# Mutating a helical minibinder against a Xanthomonadales response regulator

The starting design is a 63-residue minibinder that lays two helices and a loop against a response regulator from a Xanthomonadales bacterium, possibly a single domain of that protein.

Target sequence: MTVPLLRSQAAILVVDDDPDILDLVEILVSEAGLQPHCHADGDSALAALDRGDCEPALALLDILMPVMDGHELADALRQRRPQLPILFVSGFSPRRVSISDEGGPTALLHKPFRPQQLLEQIRLLLEQV

Starting design: QEEDEDEELLYRLVKVWIVRRYLYNGGRISEDTFRRFINFLKSIFGTDELERILREVIEEIRR

Predicted complex (target, then binder):
């Protein structure tokens, strides 16, 4: 039986500078019954949050982005929403990827990943809130 | 069982993604574009099944 609660559209802020990745993630998040809010850079995402255009339940961030990387964006998001769950997605990880233990729940998913891995990480982080 | 659910989800995801690109490109996908799509999708999802899945999706769309 389909549960009506699964039609609720928790907003997922998605930030990645690759438009093909944004499109894939948008589709995948939508398939899970969630509401994706996609941005190509950190400044656009922060502006939308500051305007009140998005009330995200979770931020899904690519780490390697020009100008403002995912860690810098996460810091900016956490200053606005200290408990916002953050899921980082990373391809090749440089020397070290640090996950801050300050603020709300944080997780990291390495590329490549299976579609269900992404959805499971989102579900787990949302349940911690 | 999780792999079966992953493959079903991957098929649906690829279908929507390709329909957007197929329609966007005027209903055609060159062999070079097909290779580029496979390489890109493999970089994200990492499965050897992507070439088979993509071919099946394209065949379904053509029907």
């Amino acid at each position: 039986m389909t549960v009506p609660l699964l039609r609720s559209q928790a907003a997922i802020l998605v930030v990645d500078d690759d438009p093909d990745i944004l499109d894939l993630v948008e589709i995948l998040v939508s398939e899970a019954g969630l509401q994706p809010h996609c941005h190509a850079d950190g400044d656009s995402a922060l502006a939308a949050l500051d305007r009140g255009d998005c009330e995200p339940a979770l931020a899904l961030l690519d780490i390697l982005m020009p100008v403002m990387d995912g860690h810098e964006l996460a810091d900016a998001l956490r200053q606005r929403r200290p408990q916002l769950p953050i899921l980082f997605v990373s391809g090749f990880s440089p020397r070290r990827v640090s996950i801050s233990d300050e603020g709300g729940p944080t997780a990291l998913l390495h590329k490549p990943f299976r579609p269900q891995q992404l959805l499971e990480q989102i579900r787990l982080l949302l349940e911690q809130v | 069982q999780e792999e079966d659910e992953d493959e079903e989800l991957l098929y649906r995801l690829v279908k929507v993604w390709i329909v957007r690109r197929y329609l966007y490109n005027g209903g055609r996908i060159s062999e070079d574009t097909f290779r580029r799509f496979i390489n890109f999708l493999k970089s994200i999802f990492g499965t050897d099944e992507l070439e088979r899945i993509l071919r099946e999706v394209i065949e379904e769309i053509r029907r």

All structures and binding verdicts here come from computation, not experiment.

The binder's first helix sets Leu9, Leu13, Val16 and Trp17 against a helical patch formed by target Leu24, Ile27 and Leu28. Around it, binder Arg12, Arg20 and Arg21 form salt bridges with target carboxylates, while binder Asp6 pairs with target Arg114. The second helix and following loop contribute Phe40, Leu41, Ile44 and Phe45, the last two reaching the target loop at Phe113. Each design below mutates the incumbent, the best design so far, and is compared with it.

## E7L/L13K

E7L/L13K is predicted to bind far worse, and no reliable pose emerges. Binder Glu7 has no steady contact, whereas Leu13 rests on target Leu24, Ile27 and Leu28. Forcing a charge into that nonpolar patch is the likelier cause.

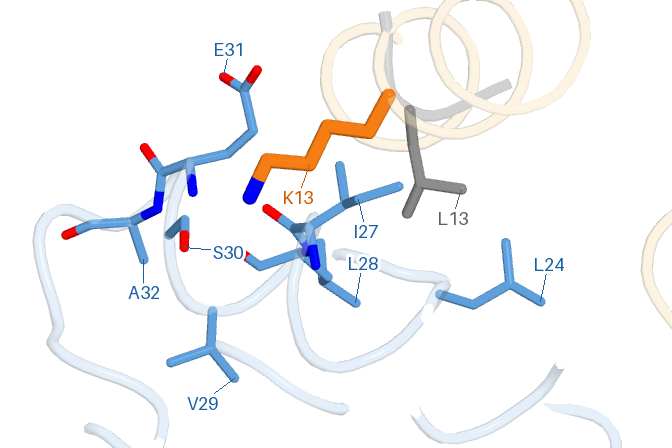
L13K, overlaid on the earlier pose near target Leu24, Ile27 and Leu28, with the old side chain gray, the new one orange and target residues blue. These views use one predicted model apiece and draw its polar contacts as dashes; some don't hold up in repeat predictions, and the text doesn't count them.

## E5L/K42F

E5L/K42F leaves predicted binding about the same, so the incumbent stays. Before and after, binder positions 5 and 42 merely graze target Gln116 and Pro112, respectively, probably leaving the new hydrophobic groups little to bury.

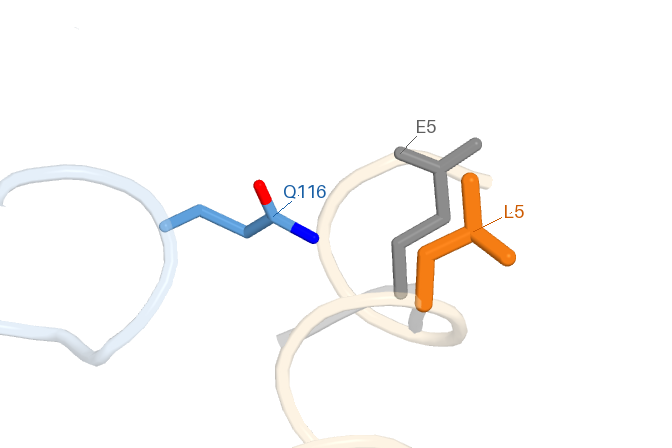
E5L beside target Gln116.

## W17N/F40K

W17N/F40K is a far poorer predicted binder, without a dependable pose. In the incumbent, both aromatic residues cover target Asp20 and Leu24, with Trp17 also reaching Asp23 and Ile27, and Phe40 reaching Ile21. Polar replacements presumably forfeit this packing, though either could be responsible.

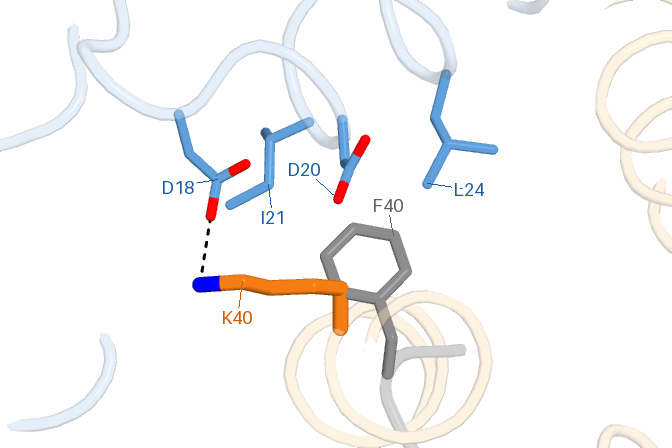
F40K with target Asp20, Ile21 and Leu24.

## E2D/L13I/G46E

E2D/L13I/G46E is a better predicted binder and becomes the incumbent. Binder position 2 remains without steady contact, and Ile13 keeps target Ile27 and Leu28 while releasing Leu24. Where Gly46 only brushes target Pro112, Glu46 packs against Pro112 and Phe113 and forms a backbone hydrogen bond with the latter. This loop contact is a plausible source of the gain, but is not tested alone.

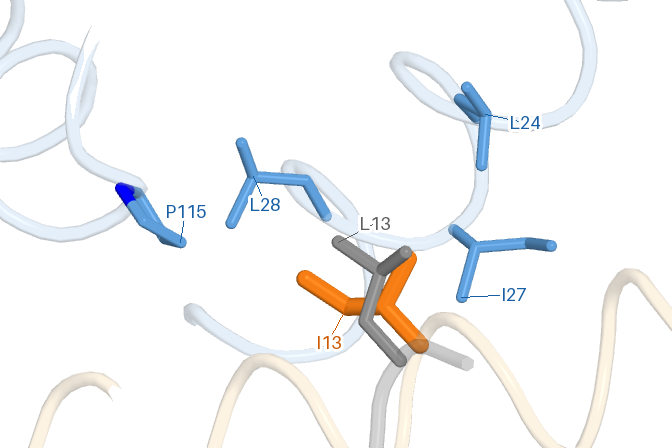
L13I among target Leu24, Ile27, Leu28 and Pro115.

## D6R/E46M

D6R/E46M is predicted to destabilize the complex. Binder Met46 preserves the loop contacts, but Arg6 gives up the salt bridge to target Arg114 and the hydrogen bond to the Gln116 backbone. It also brings a positive charge close to Arg114, suggesting repulsion.

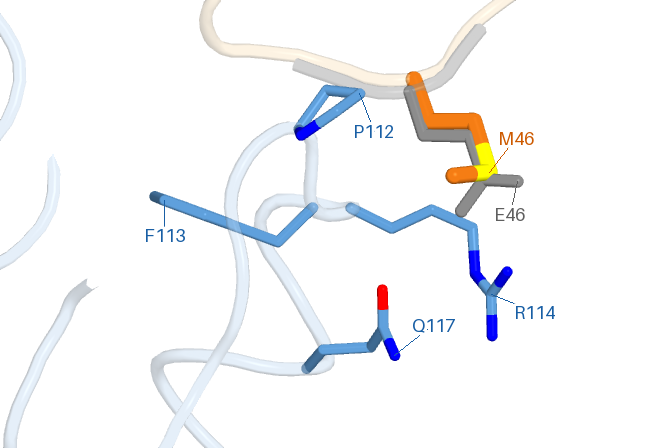
E46M beside target Pro112, Phe113 and Arg114.

## I13V/F45Y

I13V/F45Y is predicted to bind far worse. Binder Val13 retains target Ile27 and Leu28, and Tyr45 adds Leu28 to its contacts with Leu24, Phe113 and Pro115, although binder Ile44 loses Leu24. These modest shifts hardly explain the drop; burying a hydroxyl in a nonpolar site may be costly.

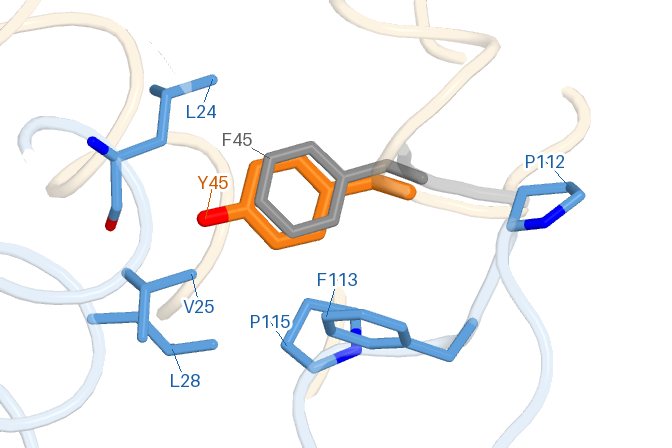
F45Y amid target Leu24, Leu28, Phe113 and Pro115.

## L9F/I13L

L9F/I13L makes a poorer predicted binder. Binder Phe9 extends to target Leu119, while Leu13 trades Ile27 for Leu24. Further along, binder Trp17 loses its packing and hydrogen bond with target Asp20, so the bulkier ring may be nudging the helix out of place.

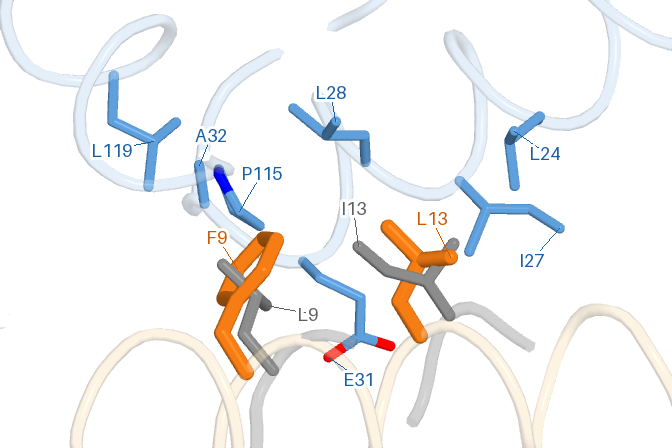
L9F and I13L with target Leu24, Ile27, Leu28 and Leu119.

## W17F/V19G

W17F/V19G is predicted to stabilize the complex, and both mutations carry forward. Binder Phe17 still covers target Asp20, Asp23 and Leu24, but lacks tryptophan's contact with Ile27 and its hydrogen bond to the Asp20 backbone. Binder position 19 has no steady contact either way. The contacts do not explain the gain, though they suggest that the smaller ring suffices.

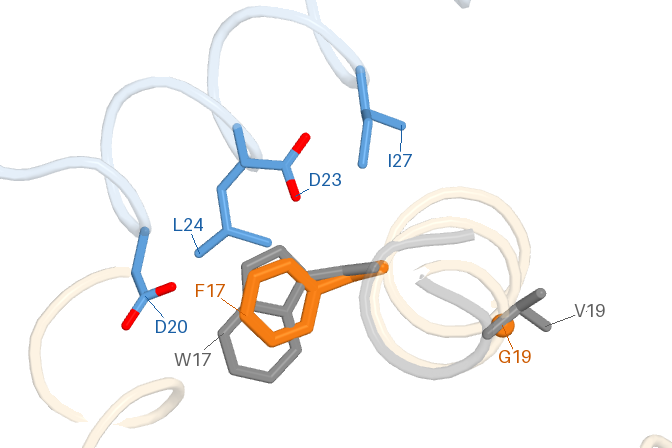
W17F and V19G, with target Asp20, Asp23, Leu24 and Ile27.

## L10V/R12H/I44V

With L10V/R12H/I44V, predicted binding is essentially unchanged, and the incumbent stands. Binder Val10 still meets target Pro115, while His12 loses the salt bridge to Glu31. Binder Val44 lets go of target Ile21 but keeps Leu24 and its backbone hydrogen bond with Phe113. The lost contacts appear dispensable in this combination.

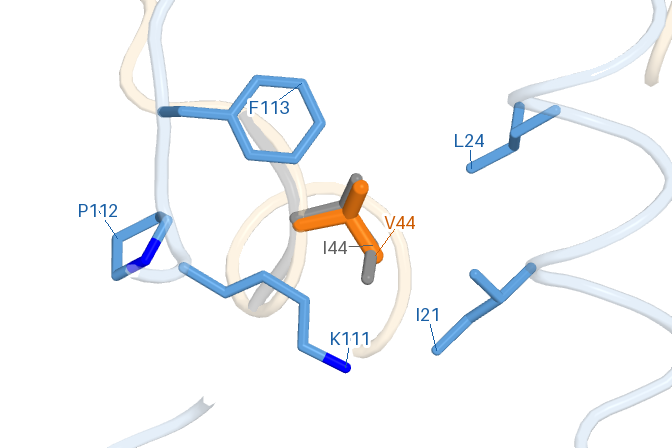
I44V near target Ile21, Leu24 and Phe113.

## R21E/E46K

R21E/E46K is predicted to bind worse. Binder Arg21 bridges target Asp20 and Asp23, whereas Glu21, sharing their charge, makes no steady contact. Binder Lys46 keeps the loop contacts. The lost bridges are the evident explanation, although a lysine near target Arg114 may contribute.

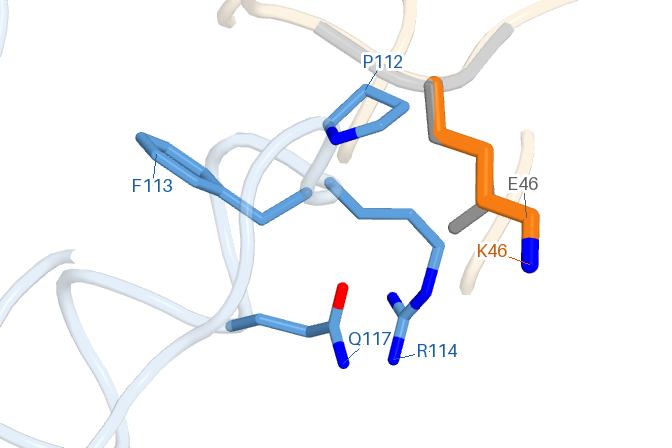
E46K beside target Pro112, Phe113 and Arg114.

## L9Q/E46Y

L9Q/E46Y is a poorer predicted binder. Binder Gln9 keeps target Leu28 and Pro115, exchanging packing on Glu31 for a hydrogen bond to Gln116, while Tyr46 preserves the loop contacts. The new bond may not repay placing an amide between nonpolar residues, or losing the acid at 46.

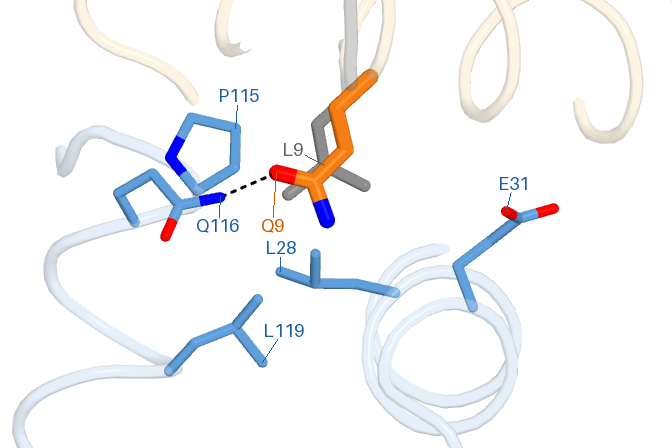
L9Q with target Leu28, Glu31, Pro115 and Gln116.

## V16P/E46Q

V16P/E46Q is predicted to bind about as well as the incumbent, which is retained. Binder Pro16 still touches target Ile27, and Gln46 maintains the loop contacts, although binder Arg20 loses its bridge to target Glu26. Proline usually strains a helix but seems tolerated here, and a charge at 46 appears inessential.

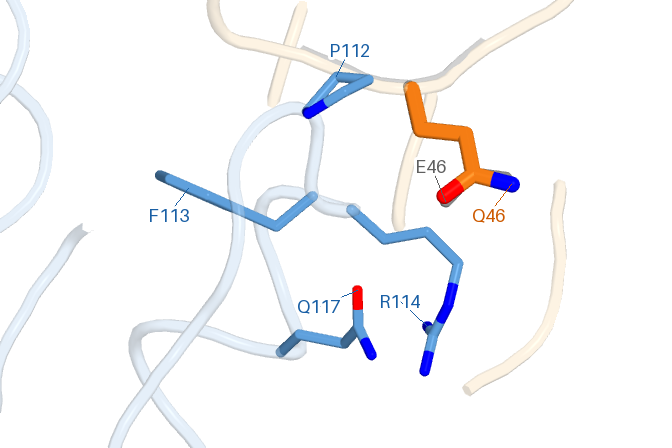
E46Q beside target Pro112, Phe113 and Arg114.

## L9M/L10G/E46P

L9M/L10G/E46P is predicted to destabilize the complex greatly. Binder Met9 exchanges target Glu31 for Leu119, and Gly10 nearly abandons Pro115. Binder Pro46, lacking an amide hydrogen, loses the backbone bond to target Phe113, and neighboring Phe45 stops packing on that residue. Weaker contact around both Phe113 and Pro115 probably contributes.

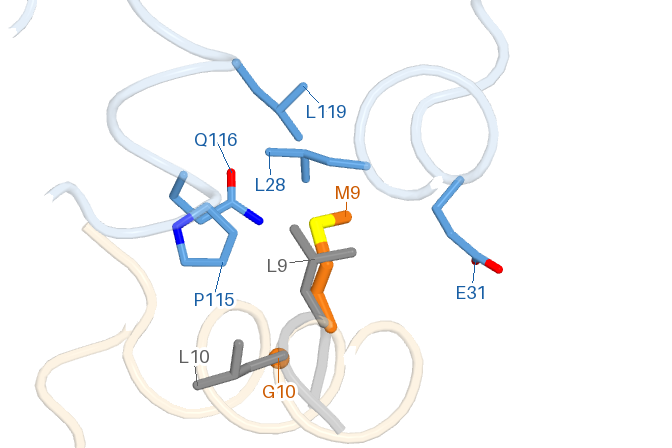
L9M and L10G with target Leu28, Pro115 and Leu119.

## L9Y/F17R

L9Y/F17R is a much poorer predicted binder. Binder Tyr9 reaches target Leu119 but leaves Pro115. Binder Arg17 gains salt bridges to target Asp20 and Asp23 but no longer covers Leu24, while binder Arg20 and Arg21 lose their bridges to Glu26 and Asp20, respectively. The added arginine seems to compete with its neighbors while sacrificing hydrophobic packing.

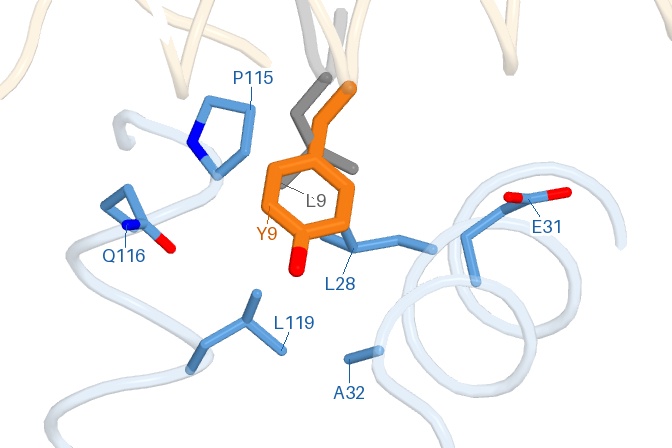
L9Y with target Leu28, Glu31, Pro115 and Leu119.

## F40I/E46D

F40I/E46D is predicted to bind better and replaces the incumbent. Binder Ile40 touches only target Asp20, relinquishing Ile21 and Leu24, while Asp46 keeps the packing on Pro112 and Phe113 and the backbone bond. No new contact accounts for the improvement; one or both smaller side chains may simply fit more easily.

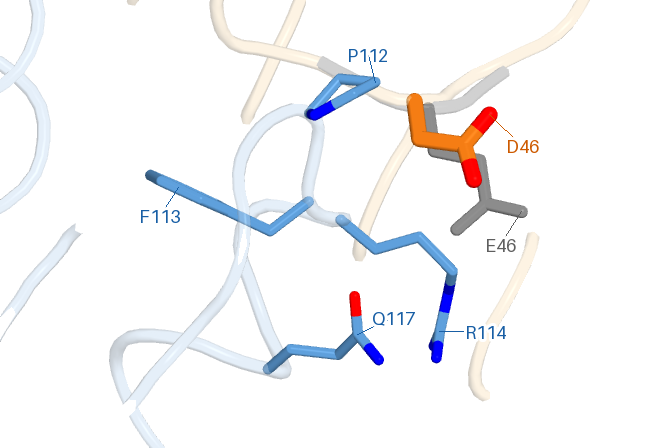
E46D beside target Pro112, Phe113 and Arg114.

## F45V/T47Y

F45V/T47Y is predicted to bind far worse. Binder Val45 retains target Pro115 but loses Leu24 and Phe113, and binder Phe17 slips off target Asp20 and Asp23. Binder position 47 stays marginal, grazing target Arg114 instead of Pro115. The phenyl ring at 45 probably fills a space that valine cannot.

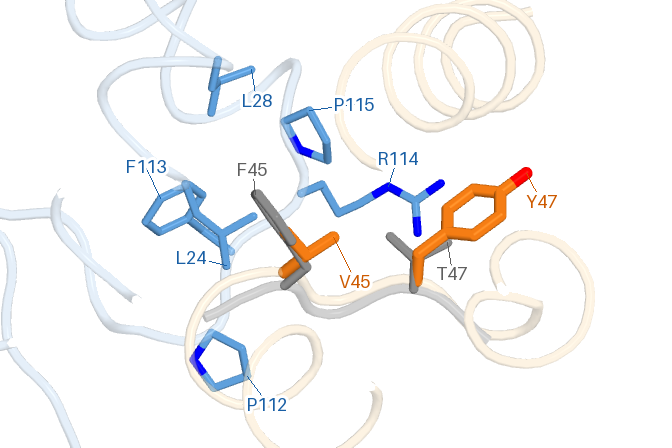
F45V and T47Y with target Leu24, Phe113, Arg114 and Pro115.

## The final design

The best design carries E2D/L13I/W17F/V19G/F40I/G46D relative to the start. It is a far better predicted binder, with a confidently modelled interface.

Final sequence: QDEDEDEELLYRIVKVFIGRRYLYNGGRISEDTFRRFINILKSIFDTDELERILREVIEEIRR

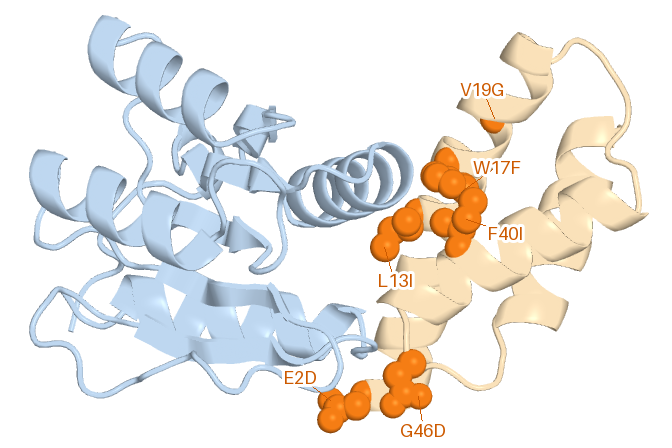
The final complex, with the target pale blue, the binder pale orange and side chains that differ from the start as orange spheres.

## What the target wants from a binder

Because mutations were made in groups, individual preferences remain inferences. The predictions favor a hydrophobic core over target Leu24, Ile27, Leu28, Phe113 and Pro115, supplied by binder Leu9, Ile13, Phe17, Leu41 and Phe45. Fit seems to matter more than bulk: phenylalanine suffices at binder position 17 and isoleucine at 40. Every design replacing Leu9 or Phe45 is predicted to bind worse, as is every design putting a charge at 13, 17 or 40.

Around this core, the predictions favor complementary charges: binder Asp6 against target Arg114, and binder Arg20 and Arg21 against the acidic run of target Asp20, Asp23 and Glu26. Charge reversal at binder positions 6 and 21 is best avoided, while positions 5, 10, 12, 16 and 42 tolerate some change.

Finally, the predictions favor backbone hydrogen bonds from binder positions 44 and 46 to target Phe113. Isoleucine or valine serves at 44. At 46, the improved designs carry aspartate or glutamate, glutamine is tolerated, and proline, which removes the bond, is best avoided.